Nanobody mutants against the type III secretion chaperone SycN

Target, SycN from Bradyrhizobium: MAQLSVMALRVIEAFAGNAGIVAQPAPDFSYGFEFAERGTLSIMAAEDGQRIIVCLSRRPRRSGIAVLKDLLDIAGYDPFSGSMVHAGLAIDGALALAIDMDEPRFDLQSLDEALSRLDELHRSLQ

Starting nanobody, numbered sequentially along the chain: EVQLVESGGGLVQPGGSLRLSCAASGFTLSNYGMSWVRQAPGKGLEWIGTIFISGETYYNPSLKSLVTISRDNSKNTLYLQMNSLRAEDTATYYCAAGGQVFNWVDLSSPAYWGQGTTVTVSS

Computed backbone of the complex, before any changes:
């Protein structure tokens, strides 16, 4: 399983510090953050070890097939973030949206921008 | 060569039960989040449920009482048990292996898809 680089970990620790918490890895080497309204943020290295996956999961306000269809229609290249957007499902049934970016581009600004974009995309599903 | 092959579809009467199988070859099924998805004629895809690497299962709430997902790791096979079938359950049923990142499964870019098995519920 690919692990986050030292540079990526420094970004994550800076992000956690701005939120007033200590970054701790999960058993799969991902890092998770819980937000009251935005949902659960998860960060990990892709299997190729060259990309970072930033995932925001949030419980939907709607249910049924229309929400899942809308979720899957979001997936693909997103010109606003310049990244591929992935769509899926978290173990608790929350909707998951993720941005896939090259590791050299991963910094505090790009993480904040990814979180903001994922938040916007989740809101479009409301 | 990597393959997922669904089987067990066919014609069934309303109220009947059916178990679908999804046999994996070329990879170890239990290393992936595995999902069942269906598509009724003229309709979009409908997620049925997912079994995570841990073995935990999660279902579409509208189908939860009618379906059960299980796997048999010794046979490298995923199952979908369906009960109390109705005409609206007529569809092509697919299994998919998604990349699983800790507690979520990518449904938009599954690593592997099956070719589907058709279930027709008709009296």

All structures and binding effects described here came from computation, not measurement.

1. The first mutant carried D106->S in CDR3 of the starting nanobody, the initial parent. The aspartate had rested against target H86 and hydrogen-bonded to it. Predicted affinity decreased sharply, and the mutant could not be placed reliably on the target. Serine, shorter and uncharged, probably could not maintain the histidine interaction.

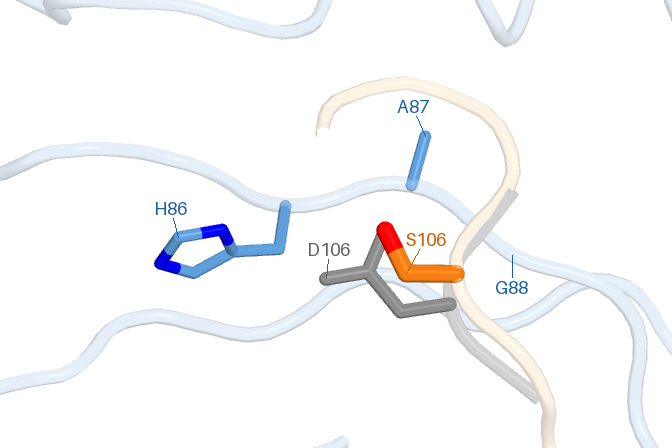
D106->S near target H86, A87 and G88, with the old side chain gray, the new one orange and target residues blue. Dashes in these pictures mark polar contacts in a single prediction; a bond that most other predictions lack is treated as absent in the text.

2. W104->F changed the CDR3 tryptophan that lay across target strand residues C55, G88, A90, A96 and A98. This mutant ranked lower than the parent. Its binding geometry was uncertain, but such small target residues plausibly leave a hollow that a larger ring system fills better.

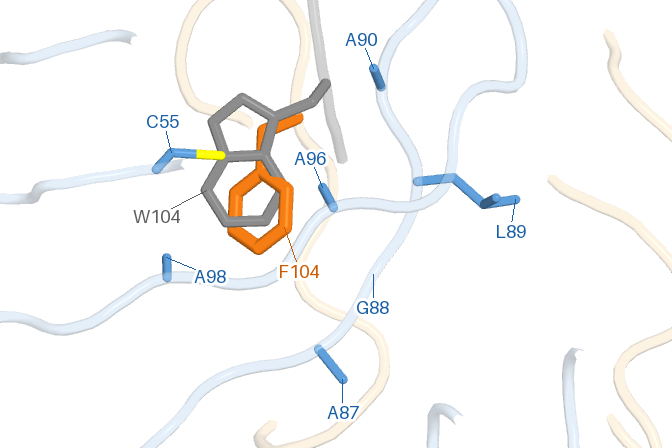
W104->F with target C55, G88, A90, A96 and A98.

3. F102->N replaced a CDR3 residue that leaned on target loop residue D28 and hydrogen-bonded to it through the backbone. Predicted affinity was essentially unchanged, so the parent stayed. Asparagine only grazed target D28 and S30, suggesting that phenylalanine's contacts had brought little net benefit.

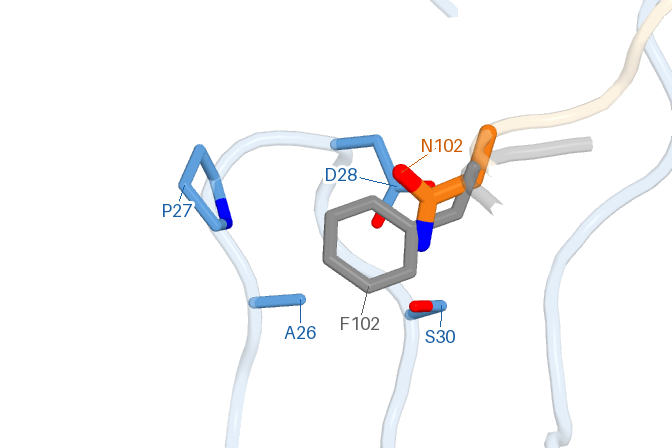
F102->N beside target A26, P27, D28 and S30.

4. F102->G removed the side chain from that same contact with target D28. The mutant was predicted to bind more tightly and became the parent. Glycine hardly reached target D28 or M44, but neighboring binder V101 gained contact with target I53. Since asparagine had made no difference, glycine's backbone freedom may have been what let the loop settle.

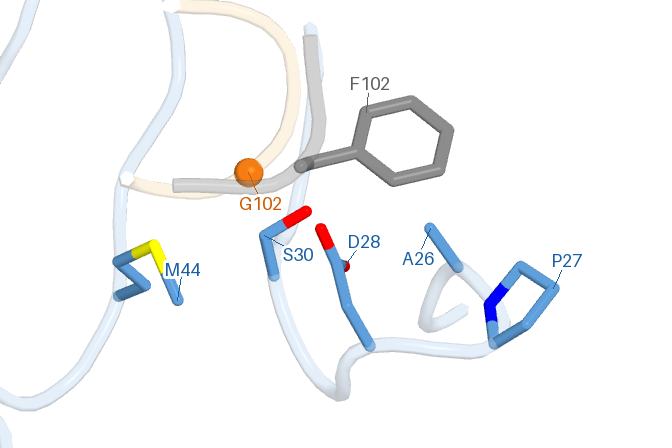
F102->G near target P27, D28, S30 and M44.

5. G99->R put a long, positively charged side chain at a CDR3 position with no persistent target contact. It outperformed the parent in silico and was carried forward alongside G102. The arginine found no consistent partner in this mutant either, so its contacts did not explain the gain.

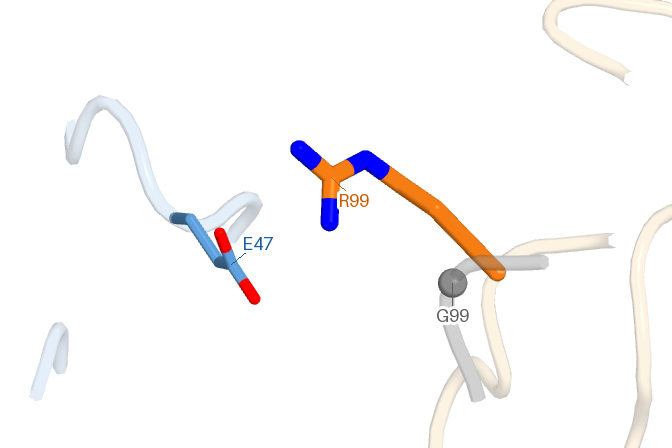
G99->R with target E47.

6. W104->F was tried again in the updated parent, where tryptophan still covered target C55, G88, A90, A96 and A98. The mutant scored below the parent. Phenylalanine kept most of that patch but lost target A90 and touched H86 and A87 instead. The smaller ring apparently could not span the same surface.

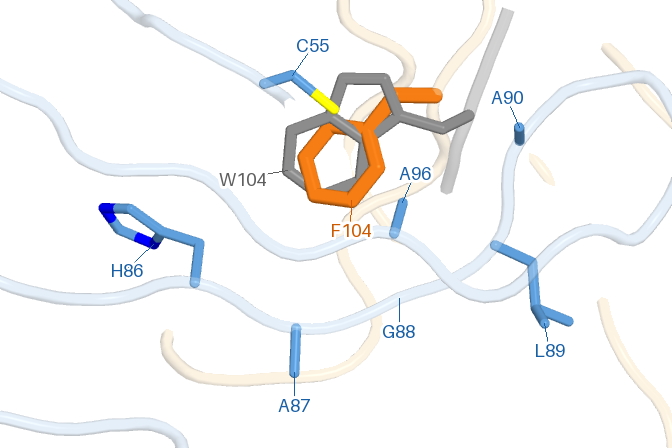
W104->F among target C55, H86, A87, G88, A90 and A96.

7. W104->H placed a smaller, more polar ring where tryptophan met that same strand patch. Predicted affinity decreased. Histidine retained target C55, A90 and A96 but lost G88 and A98, consistent with a need for broad nonpolar coverage.

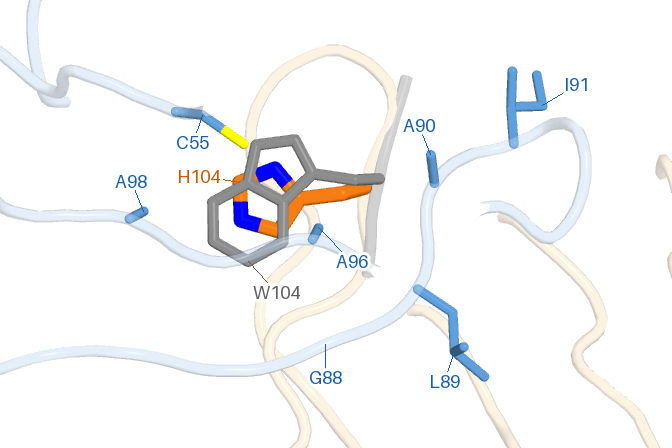
W104->H with target C55, G88, A90, A96 and A98.

8. G102->A added a methyl group to the CDR3 glycine, which only brushed target D28 and M44. The mutant underperformed in silico. Alanine did rest against target M44, and binder framework residues V37 and L45 gained contact with target I65. Those additions did not account for the result; losing a backbone conformation accessible to glycine may have outweighed them.

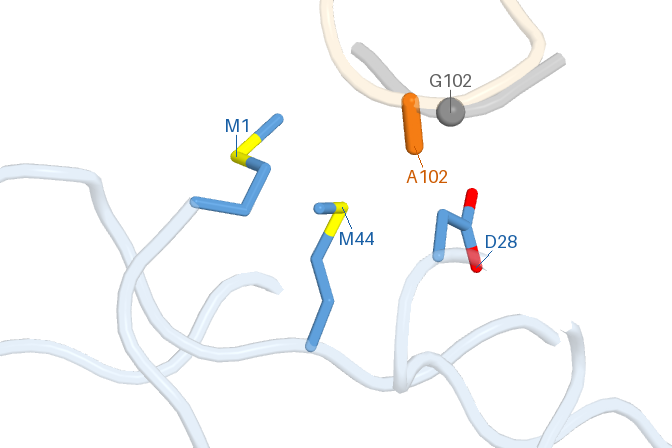
G102->A near target M1, D28 and M44.

9. W104->L swapped the rings lying over target C55, G88 and the nearby alanines for a branched aliphatic group. This mutant was predicted to bind far more weakly, and no dependable bound arrangement emerged. Phenylalanine and histidine had cost less, suggesting that a flat aromatic face mattered as well as size.

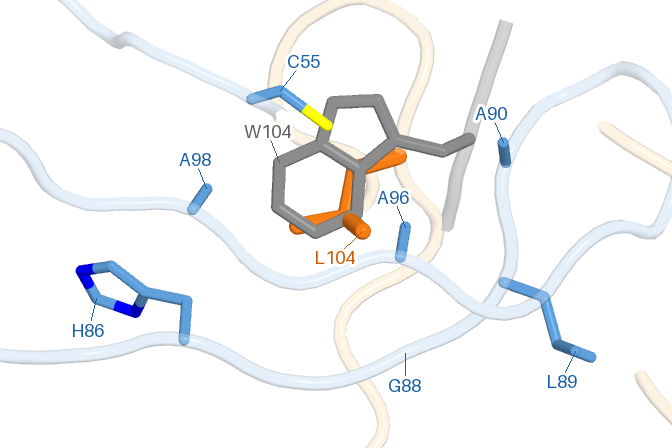
W104->L beside target C55, G88, A90, A96 and A98.

10. F52->Y added a hydroxyl to the CDR2 ring that contacted target A90 and I91. The mutant ranked about level with the parent, and F52 was kept. Tyrosine hydrogen-bonded to the backbone of both target residues while packing only against I91. The new bonds may have merely repaid the cost of taking the hydroxyl out of water.

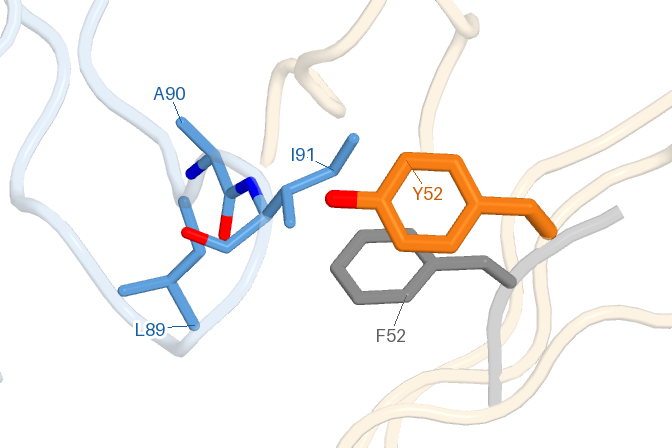
F52->Y with target L89, A90 and I91.

11. L107->D altered a CDR3 leucine that touched target G88 and L89 and formed a backbone-to-backbone hydrogen bond with A87. Predicted affinity decreased. Aspartate preserved that bond and the G88 contact but no longer reached target L89. A charged group was probably a poor match for this largely nonpolar stretch of strand.

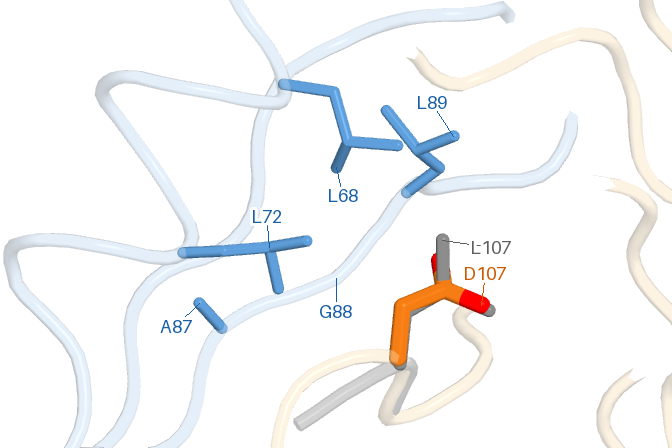
L107->D near target L68, L72, A87, G88 and L89.

12. Y58->R replaced a CDR2 tyrosine that, in the current parent, lay against target D92. The mutant scored above the parent and took its place. Arginine contacted target L89, D92 and G93 and hydrogen-bonded to the backbone of I91 and D92, while binder F52 gained contact with target L89. Arginine's reach and hydrogen-bond donors likely suited this loop, and its charge may have complemented D92, although no salt bridge appeared.

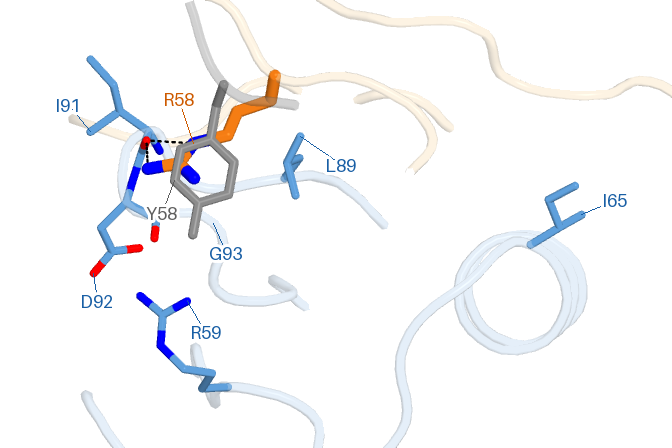
Y58->R with target L89, I91, D92 and G93.

13. S108->L enlarged a CDR3 serine that sat against target A87 and hydrogen-bonded to its backbone through both main chain and side chain. The mutant ranked far lower. Leucine touched target L72, A75 and A87, but the hydrogen bonds were gone. It lacked the hydroxyl, and its bulk probably pushed the backbones apart, a loss that extra hydrophobic contact could not offset.

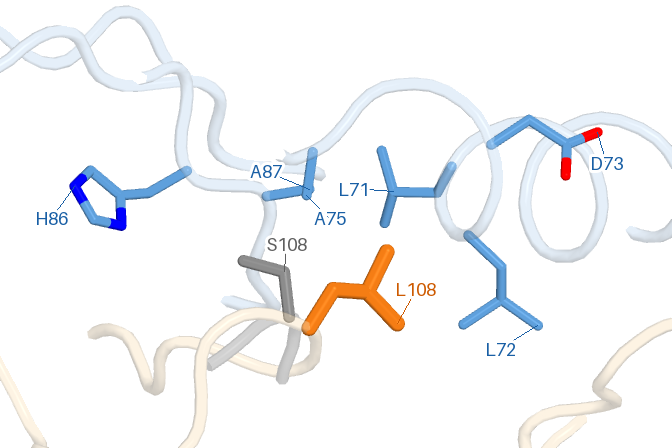
S108->L beside target L72, A75, H86 and A87.

14. V101->I lengthened the CDR3 side chain that met target strand residue I53. Predicted affinity held about steady, so valine stayed. Isoleucine touched the same residue and gained no new partner, suggesting that valine already supplied the useful hydrophobic contact.

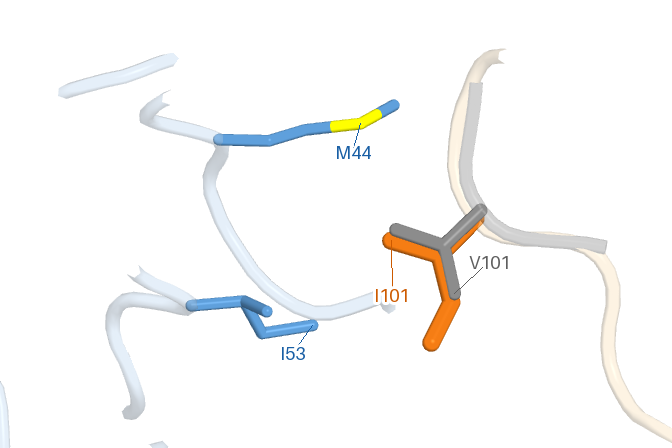
V101->I with target M44 and I53.

15. L107->V shortened the CDR3 leucine, which in this parent rested on target G88 and paired with the backbone of A87. The mutant underperformed by a wide margin in silico. The backbone bond survived, but the G88 contact disappeared, and binder R58 lost its hydrogen bond to target D92 and its contact with G93. Aspartate had cost less in an earlier parent, so shape may have mattered more than hydrophobicity: valine branches closer to the backbone than either leucine or aspartate.

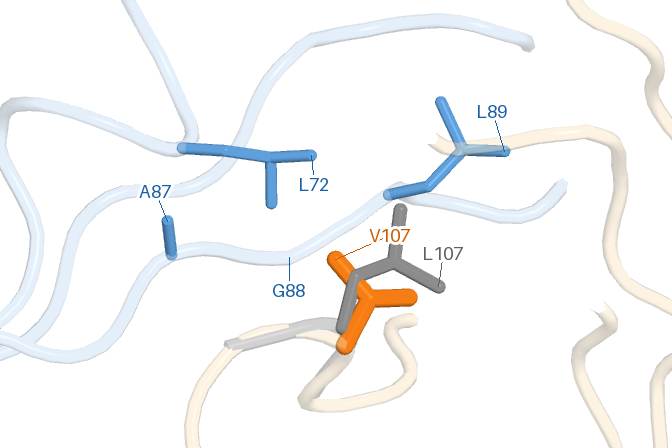
L107->V near target L72, A87, G88 and L89.

The best design overall was mutant 12, carrying Y58->R/G99->R/F102->G. It was predicted to bind much more tightly than the starting nanobody, and its interface was modelled with confidence.

Final sequence: EVQLVESGGGLVQPGGSLRLSCAASGFTLSNYGMSWVRQAPGKGLEWIGTIFISGETRYNPSLKSLVTISRDNSKNTLYLQMNSLRAEDTATYYCAAGRQVGNWVDLSSPAYWGQGTTVTVSS

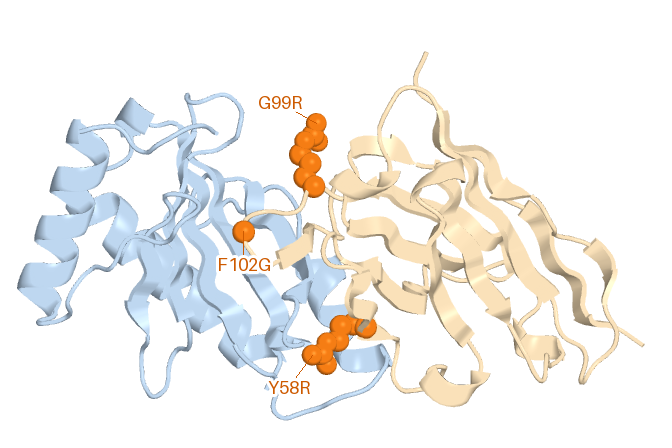
The whole final complex, with the target pale blue, the binder pale orange and the side chains that differ from the start as orange spheres.

For this target, the predictions favored a CDR3 running along the strand and loop from H86 to I91. Binder N103 paired backbone to backbone with target I91, binder V105 with target L89, and binder L107 and S108 with target A87. The preferred binder side chains along this stretch were tryptophan at 104 to cover the small residues around target C55 and G88, aspartate at 106 for target H86, leucine at 107 to reach target G88, and serine at 108 to bond with target A87. Glycine was favored at binder position 102, while valine or isoleucine served at 101.

Around that core, the models favored arginine at binder position 58, against the target's I91 to G93 segment, and accepted phenylalanine or tyrosine at 52. Arginine was also preferred at 99. It formed a salt bridge with target E47 in the final complex, a possible reason for its benefit, though that contact was not steady when the mutation was introduced. Binder framework residues E46, W47 and P61 contacted the region around target G64, I65 and L68, and CDR2 residue E56 touched target I91, but none of these was varied.

The predictions argued against smaller side chains at binder position 104, serine at 106, aspartate or valine at 107, a bulky hydrophobic residue at 108, and alanine in place of G102. Added contacts did not reliably raise predicted affinity, least of all when they came at the expense of the backbone pairing.